# Mutating a minibinder at the strand surface of a YlxP-like protein

The binder covered a patch formed mostly by β-strands on its target, a YlxP-like protein from Bacillota. The patch combined hydrophobic methionine, isoleucine and leucine side chains with a tryptophan and two charged residues, an arginine and an aspartate. The binder was a helical miniprotein of 94 residues. All structures and outcomes here were computed by a structure prediction model rather than measured, so real binding may differ.

Target sequence: MYVGVQEVTGRVIGSSSLKDKRRVIQSGLTRIKNKFNLSVAEVGHQDDRQWTTLAMAGVGSDKSIVEKELRGALRLLEETDGLMILDTDVTFV

Starting binder sequence: SKRIAHLFFEVYKYIKTSEDDFIMIITMLRDAGVISEKQYKIIESKAKKAFKNGSSDLFHDAFGTMIDFVMGNKEQLDVAMEVMEEFIKIAAAQ

Predicted structure:
């Protein structure tokens, strides 16, 4: 059994309010939930108008499958308009 | 726009652990005319405070301020990207 966790640091560019930031973030999280078998949440900077820390976790019997899901979710975030990805970290528990 | 985001991603990696590298990129941006002397001093002050305190929040404040000043100078974005590319070459060679 493998459990993989990816932490992502990003910044919503041009956001003028916390509401605008949260709209961009929620859209990205919803798309990840719809496409991948991952648990996802904003875990830091929740009250920041522009910065965000996102976490996602996957479980599987094959490490490479979990890694593929995490990479796919990251690629989806990288394609999100208005979201600049600045740091990523992957840890298997 | 994805190109400049990728360059900020690469710059972030080098400067999050090196105050000297942070000072180097903002010095290069100022010398190229992308940011003013006043803007340079604002970012420099924030960066030095972030590293003195070992604070991730203060670092993001400093880095975010740099992004805002660079992105706010729309006429110099191509120059900014060239400067960041040159910085990455220098940092990678160290």

In helix 1 of the starting binder, Ala5 and Phe8 rested on target Met84, Phe9 on target Ile85 and Leu86, and Tyr12 on target Leu86 and Asp87, while Lys16 formed a salt bridge with that aspartate. In helix 4, His60 lay against target Trp51 and Phe63 against target Leu86. Target Arg11 made a hydrogen bond to the backbone of binder Gly64 and a salt bridge with binder Asp68.

All mutations were in the binder. Each variant was made from, and compared with, the working design, meaning the best one up to that point.

## 1. Phe9→Met / Asp68→Thr

Phe9→Met / Asp68→Thr gave a large predicted loss, and the starting sequence remained the working design. The variant could not be placed on the target with confidence. Methionine replaced the ring that had covered target Ile85 and Leu86, and threonine lacked the charge that had paired with target Arg11. Either change, or both, could have been responsible.

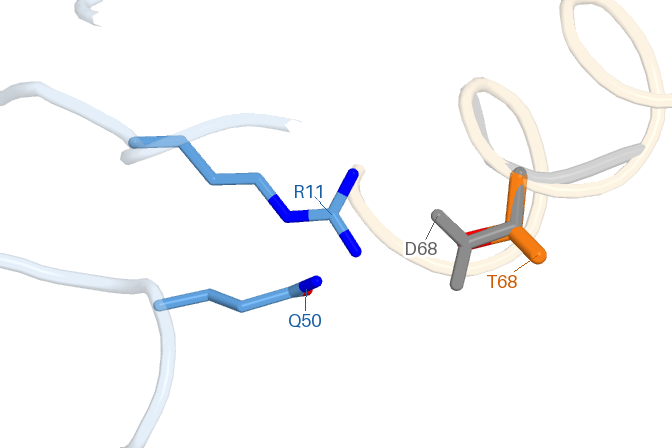
Asp68→Thr near target Arg11 and Gln50, with the variant laid onto the earlier pose, the old side chain in gray, the new one in orange and target residues in blue. Throughout, dashed lines are the polar contacts of just the one model drawn; a bond that most other predictions lack is treated as absent in the text.

## 2. Tyr12→Ile

With Tyr12→Ile, predicted binding was far weaker, and tyrosine stayed. Its ring had lain across target Leu86 and Asp87, whereas the isoleucine variant had no reliable binding mode. A shorter, branched side chain probably could not cover the same surface.

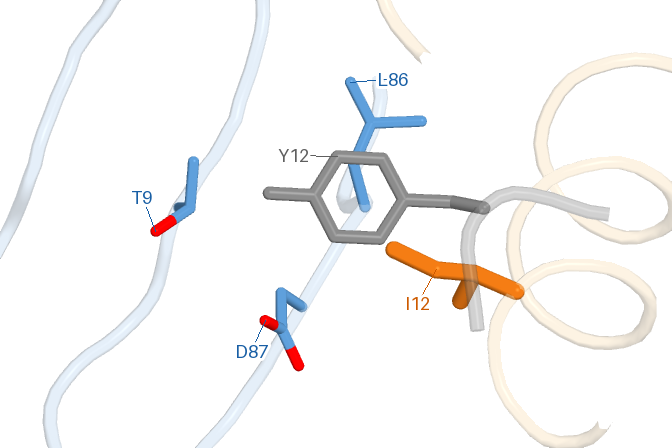
Tyr12→Ile beside target Thr9, Leu86 and Asp87.

## 3. Ile15→Val

Ile15→Val outperformed the starting binder in silico and became the working design. Neither side chain made a lasting contact with the target. The interface changed in helix 4 instead, where binder Ile67 settled against target Met84 and Leu86 and binder Phe63 lost its packing against that leucine. Removing a methyl group may have let the helices sit differently, an indirect effect that the contacts alone could not establish.

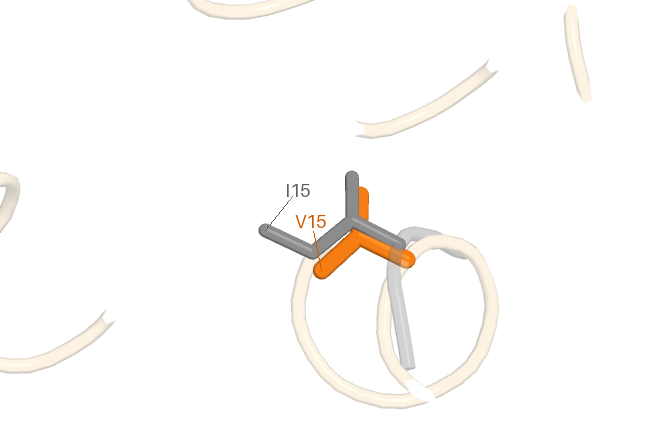
Ile15→Val, with no target residue close enough to be drawn.

## 4. His60→Phe

His60→Phe was predicted to destabilize the complex severely and was not kept. Histidine had leaned on target Trp51. Phenylalanine did too, while also reaching target Thr9 and His45 and making a backbone hydrogen bond to the tryptophan. Elsewhere, binder Phe63 regained target Leu86, and binder Phe9 lost target Ile85.

The broader contact at position 60 did not explain the loss. This spot may suit a smaller, polar ring, or phenylalanine may have shifted the rest of the interface unfavorably.

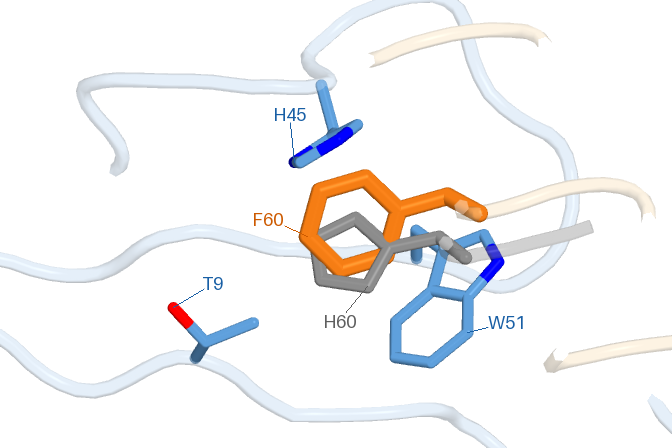
His60→Phe among target Thr9, His45 and Trp51.

## 5. His60→Phe / Glu75→Asp

The pair His60→Phe / Glu75→Asp underperformed in silico by a wide margin and was set aside. Phe60 made the same contacts as in variant 4, and binder Phe9 again lost target Ile85. This time binder Ile67 also came away from target Leu86. Position 75, in a binder loop, did not engage the target with either acidic side chain. Since Phe60 alone had produced a large loss, it was the likely cause here.

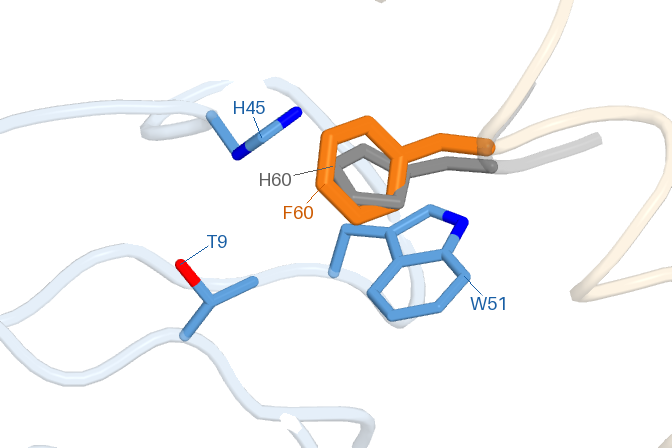
The His60→Phe mutation of this pair, with target Thr9, His45 and Trp51.

## 6. Tyr12→Asp / Phe63→Leu

A large predicted loss followed Tyr12→Asp / Phe63→Leu, and neither mutation was retained. The binder adopted a different pose, in which Asp12 hydrogen-bonded to target Trp51 in place of tyrosine's packing against target Leu86 and Asp87. Binder Phe63 had only grazed target Leu86, and Leu63 made similarly faint contact with target Gln50. Losing the tyrosine was a plausible cause, given variant 2, but the two effects were not separated.

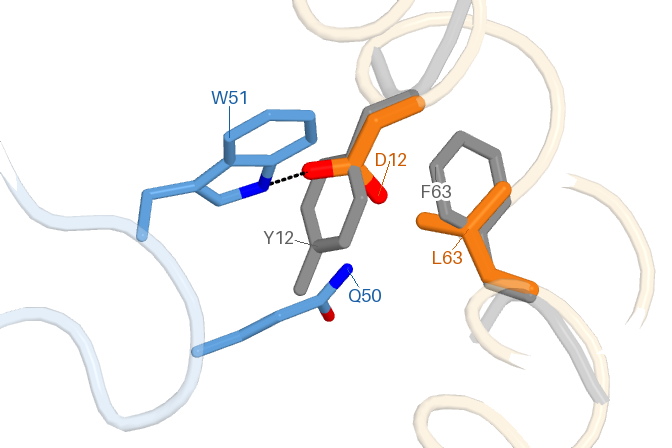
Tyr12→Asp / Phe63→Leu near target Gln50 and Trp51, with the old binder laid onto the new pose.

## 7. Phe9→Asn

Predicted binding was weaker with Phe9→Asn, so the working design was unchanged. In that design, Phe9 spread over target Ile85, Leu86 and Asp87. Asparagine kept only the contact with the leucine and added a hydrogen bond to its backbone. With this side chain, the new bond apparently did not make up for the lost packing.

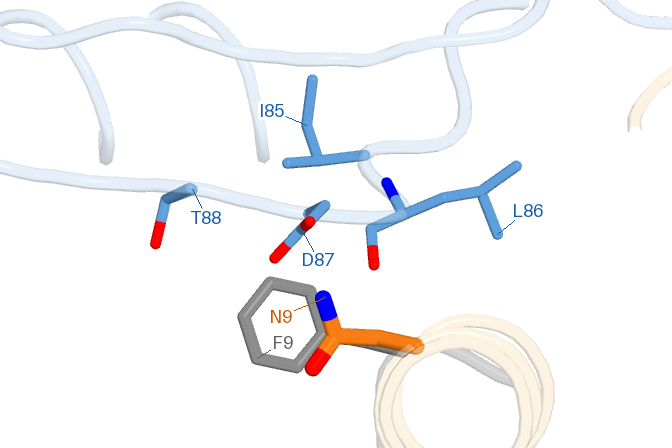
Phe9→Asn alongside target Ile85, Leu86, Asp87 and Thr88.

## 8. Asp57→Glu

Asp57→Glu left predicted binding about the same and was not carried forward. The aspartate, in helix 4, had just brushed target His45, and glutamate found no steady partner. Keeping the charge at a peripheral position probably left little to gain or lose.

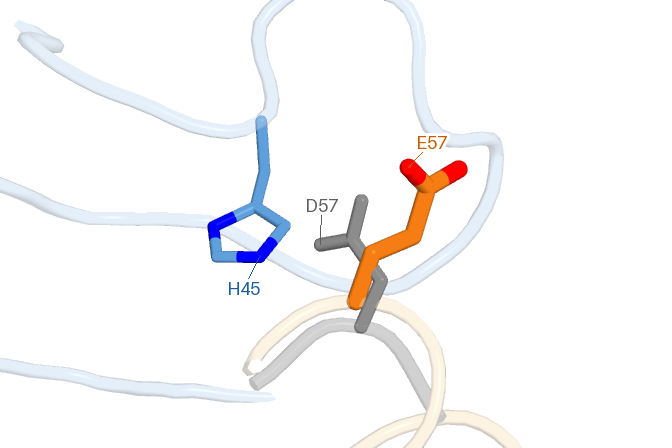
Asp57→Glu near target His45.

## 9. Tyr12→Glu

The Tyr12→Glu variant greatly underperformed the working design in silico and was dropped. As with aspartate in variant 6, the pose changed, and a hydrogen bond to target Trp51 replaced the packing against target Leu86 and Asp87. Here the mutation stood alone, showing that an acidic residue at position 12 was enough to alter the modelled pose. Loss of the ring and repulsion from target Asp87 may both have contributed.

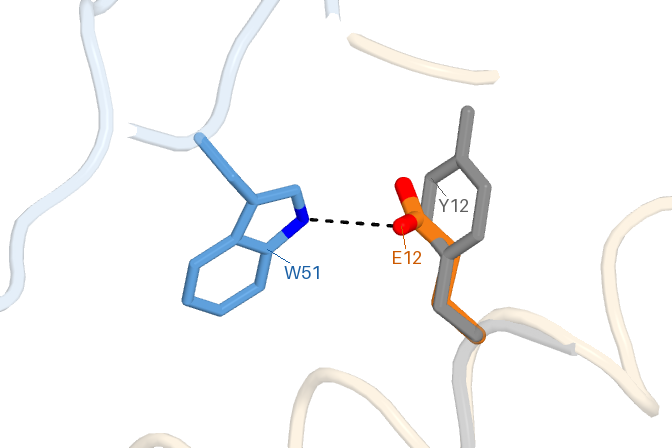
Tyr12→Glu and target Trp51, with the old binder laid onto the new pose.

## 10. Gly64→Gln

Gly64→Gln brought a large predicted loss, and glycine was retained. In the working design, this helix 4 residue lightly touched target Arg11 and Trp51. With glutamine, no dependable arrangement of the complex emerged. Glycine lets a helix approach a surface closely, and there was probably too little room for a long side chain.

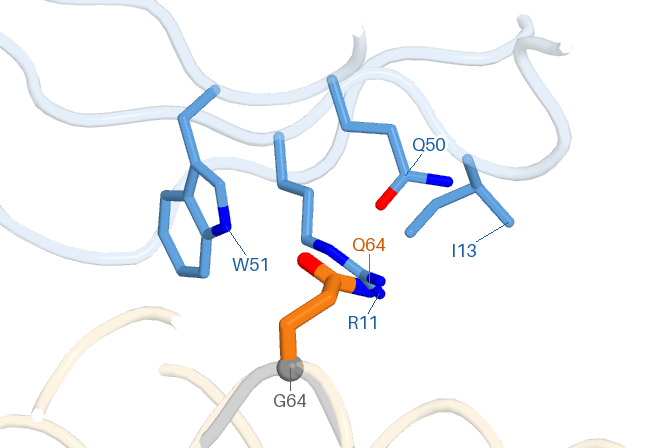
Gly64→Gln near target Arg11, Ile13, Gln50 and Trp51, with the variant laid onto the earlier pose.

## 11. Ala92→Glu

Ala92→Glu was essentially neutral in silico and was not adopted. Neither residue at this helix 5 position held a contact with the target, so the added charge presumably lay too far from the interface to matter.

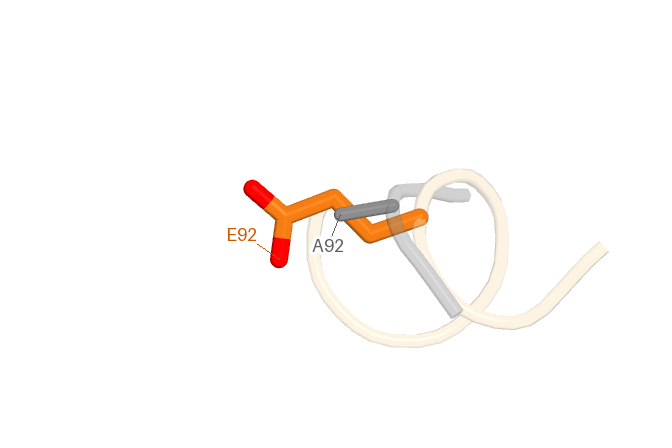
Ala92→Glu, with no target residue within drawing distance.

## 12. Tyr12→Leu

Tyr12→Leu made predicted binding much weaker and was discarded. The tyrosine's fit against target Leu86 and Asp87 gave way to an uncertain placement of the whole binder. Leucine and isoleucine had now both fared poorly, so hydrophobicity alone seemed insufficient. The reach of the flat ring, its hydroxyl group, or both probably mattered.

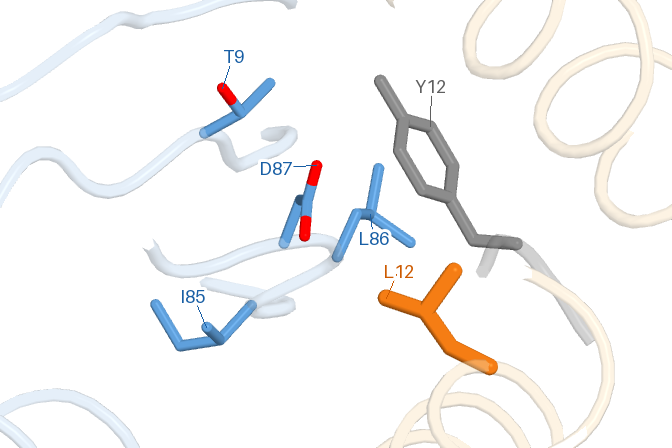
Tyr12→Leu beside target Thr9, Ile85, Leu86 and Asp87.

## 13. Asp68→Glu

Asp68→Glu was predicted to destabilize the complex, and aspartate stayed. Glutamate preserved the salt bridge with target Arg11 and also lay against that residue. Binder His60 gained a backbone hydrogen bond to target Trp51, while binder Phe9 lost target Ile85. Because the charge was unchanged, the extra methylene may have imposed less favorable spacing or added costly flexibility.

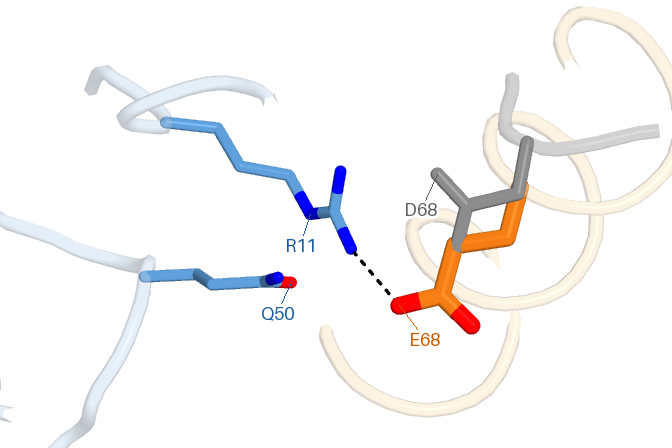
Asp68→Glu next to target Arg11 and Gln50.

## 14. Phe9→Ser

Phe9→Ser gave a predicted gain and joined Val15 in the working design. Serine gave up the ring's contacts with target Ile85 and Asp87, but stayed against target Leu86 and hydrogen-bonded to its backbone. Binder Tyr12 now reached target Trp51, binder Lys13 met target Asp87, and binder His60 made a backbone hydrogen bond to target Trp51. Binder Ile67 lost its contact with target Leu86.

Asparagine had bonded to the same residue's backbone yet underperformed, so that bond alone could not explain the gain. The smaller serine may have satisfied the strand while letting neighboring residues settle closer.

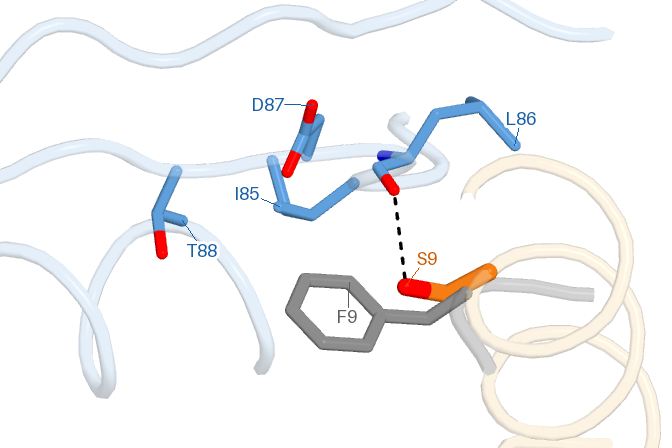
Phe9→Ser alongside target Ile85, Leu86, Asp87 and Thr88.

## 15. Ala5→Asn / Met71→Leu

Predicted binding was stronger with Ala5→Asn / Met71→Leu, and both mutations entered the working design. Asn5 rested on target Met84, as alanine had. In helix 4, Met71 had made no persistent target contact, whereas Leu71 just reached target Ile13. These small differences did not clearly explain the gain, and neither mutation was tested alone.

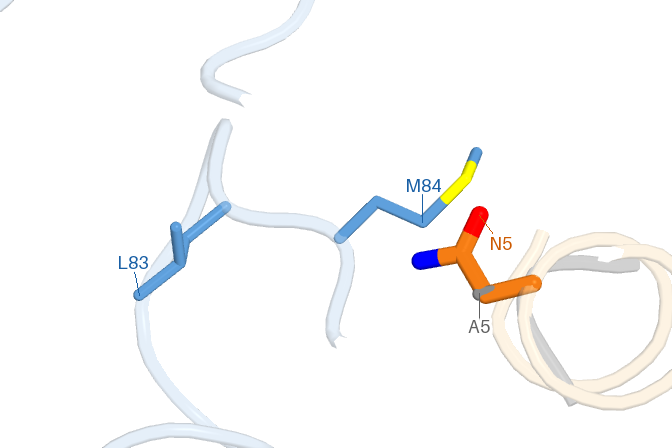
The Ala5→Asn mutation of this pair, with target Leu83 and Met84.

## 16. Ser9→Leu

Ser9→Leu underperformed heavily in silico, so serine remained. Serine had touched target Leu86 and bonded to its backbone, but the leucine variant could not be positioned reliably. Leucine's side chain cannot make that bond, and it may have been too bulky for serine's close fit while lacking the flat face of the original phenylalanine.

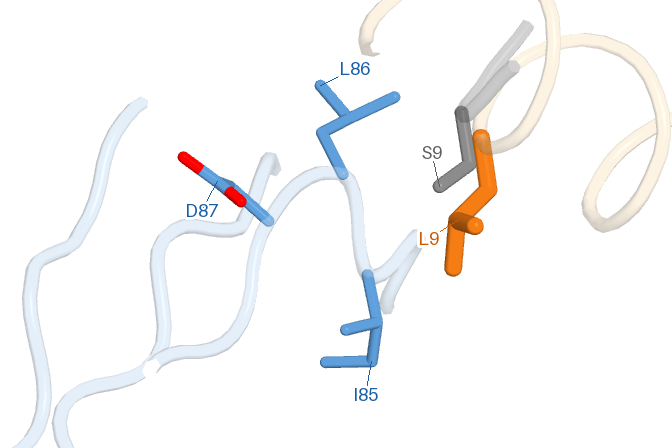
Ser9→Leu beside target Ile85, Leu86 and Asp87.

## 17. Gly64→Ala

For Gly64→Ala, the result was a large predicted loss, and the mutation was not kept. Alanine pressed against target Arg11 and Trp51, which glycine had only skimmed, and binder His60 lost its backbone hydrogen bond to the tryptophan. Although alanine usually favors helices, this result and that for glutamine suggested that even a methyl group hindered the close approach of helix 4.

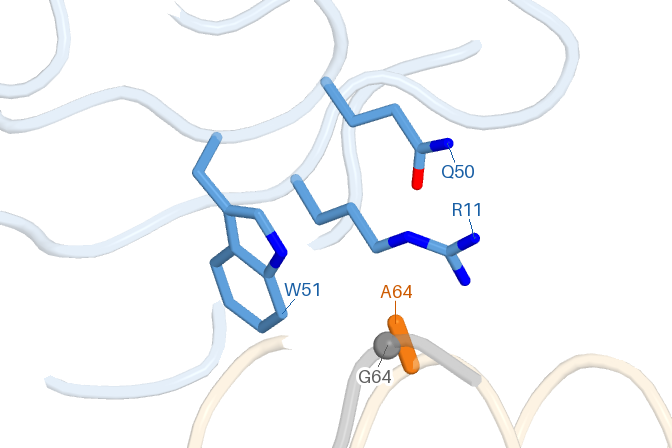
Gly64→Ala among target Arg11, Gln50 and Trp51.

## The final design

Variant 15 was the best design overall. It carried Ala5→Asn / Phe9→Ser / Ile15→Val / Met71→Leu, had a confidently modelled interface, and far outperformed the starting binder in silico.

Final binder sequence: SKRINHLFSEVYKYVKTSEDDFIMIITMLRDAGVISEKQYKIIESKAKKAFKNGSSDLFHDAFGTMIDFVLGNKEQLDVAMEVMEEFIKIAAAQ

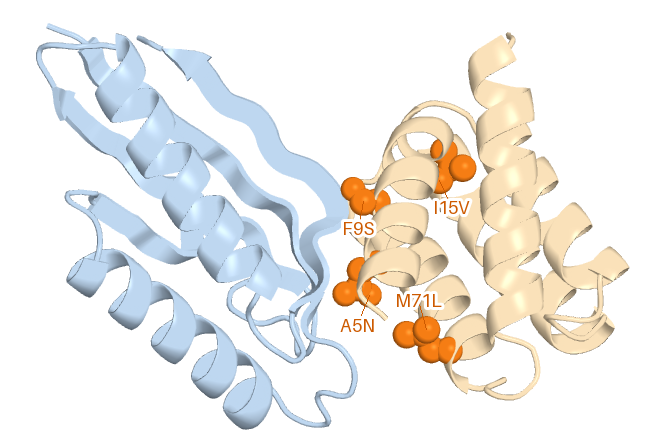
The whole final complex, with the target in pale blue, the binder in pale orange and side chains that differ from the start as orange spheres.

## What this target wants from a binder

The predictions favored a helix running along the target strand from Met84 to Asp87. Binder Asn5 and Phe8, joined by Ile67 from helix 4, covered target Met84. Position 9 did best with a small serine that hydrogen-bonded to the backbone of target Leu86. Position 12 favored tyrosine over every replacement tried, its ring spanning target Trp51, Leu86 and Asp87. Binder Lys13 lay against target Asp87 and Lys16 formed a salt bridge with it, although these lysines, like Phe8 and Ile67, were never varied.

On helix 4, the predictions favored histidine at position 60 against target Trp51, glycine at 64 beside target Arg11 and Trp51, and the short acidic side chain of Asp68 paired with target Arg11. Valine at 15 appeared to help indirectly, while Asn5 and Leu71 were supported only as a pair. The mutations tried at 57 and 92 made little difference.

The predictions argued against aliphatic or acidic residues at position 12, asparagine or leucine at 9, phenylalanine at 60, added bulk at 64 and the longer glutamate at 68. At 60, 64 and 68, larger side chains touched more of the target yet weakened predicted binding, so the fit of both helices appeared to matter more than extra contact at any one residue.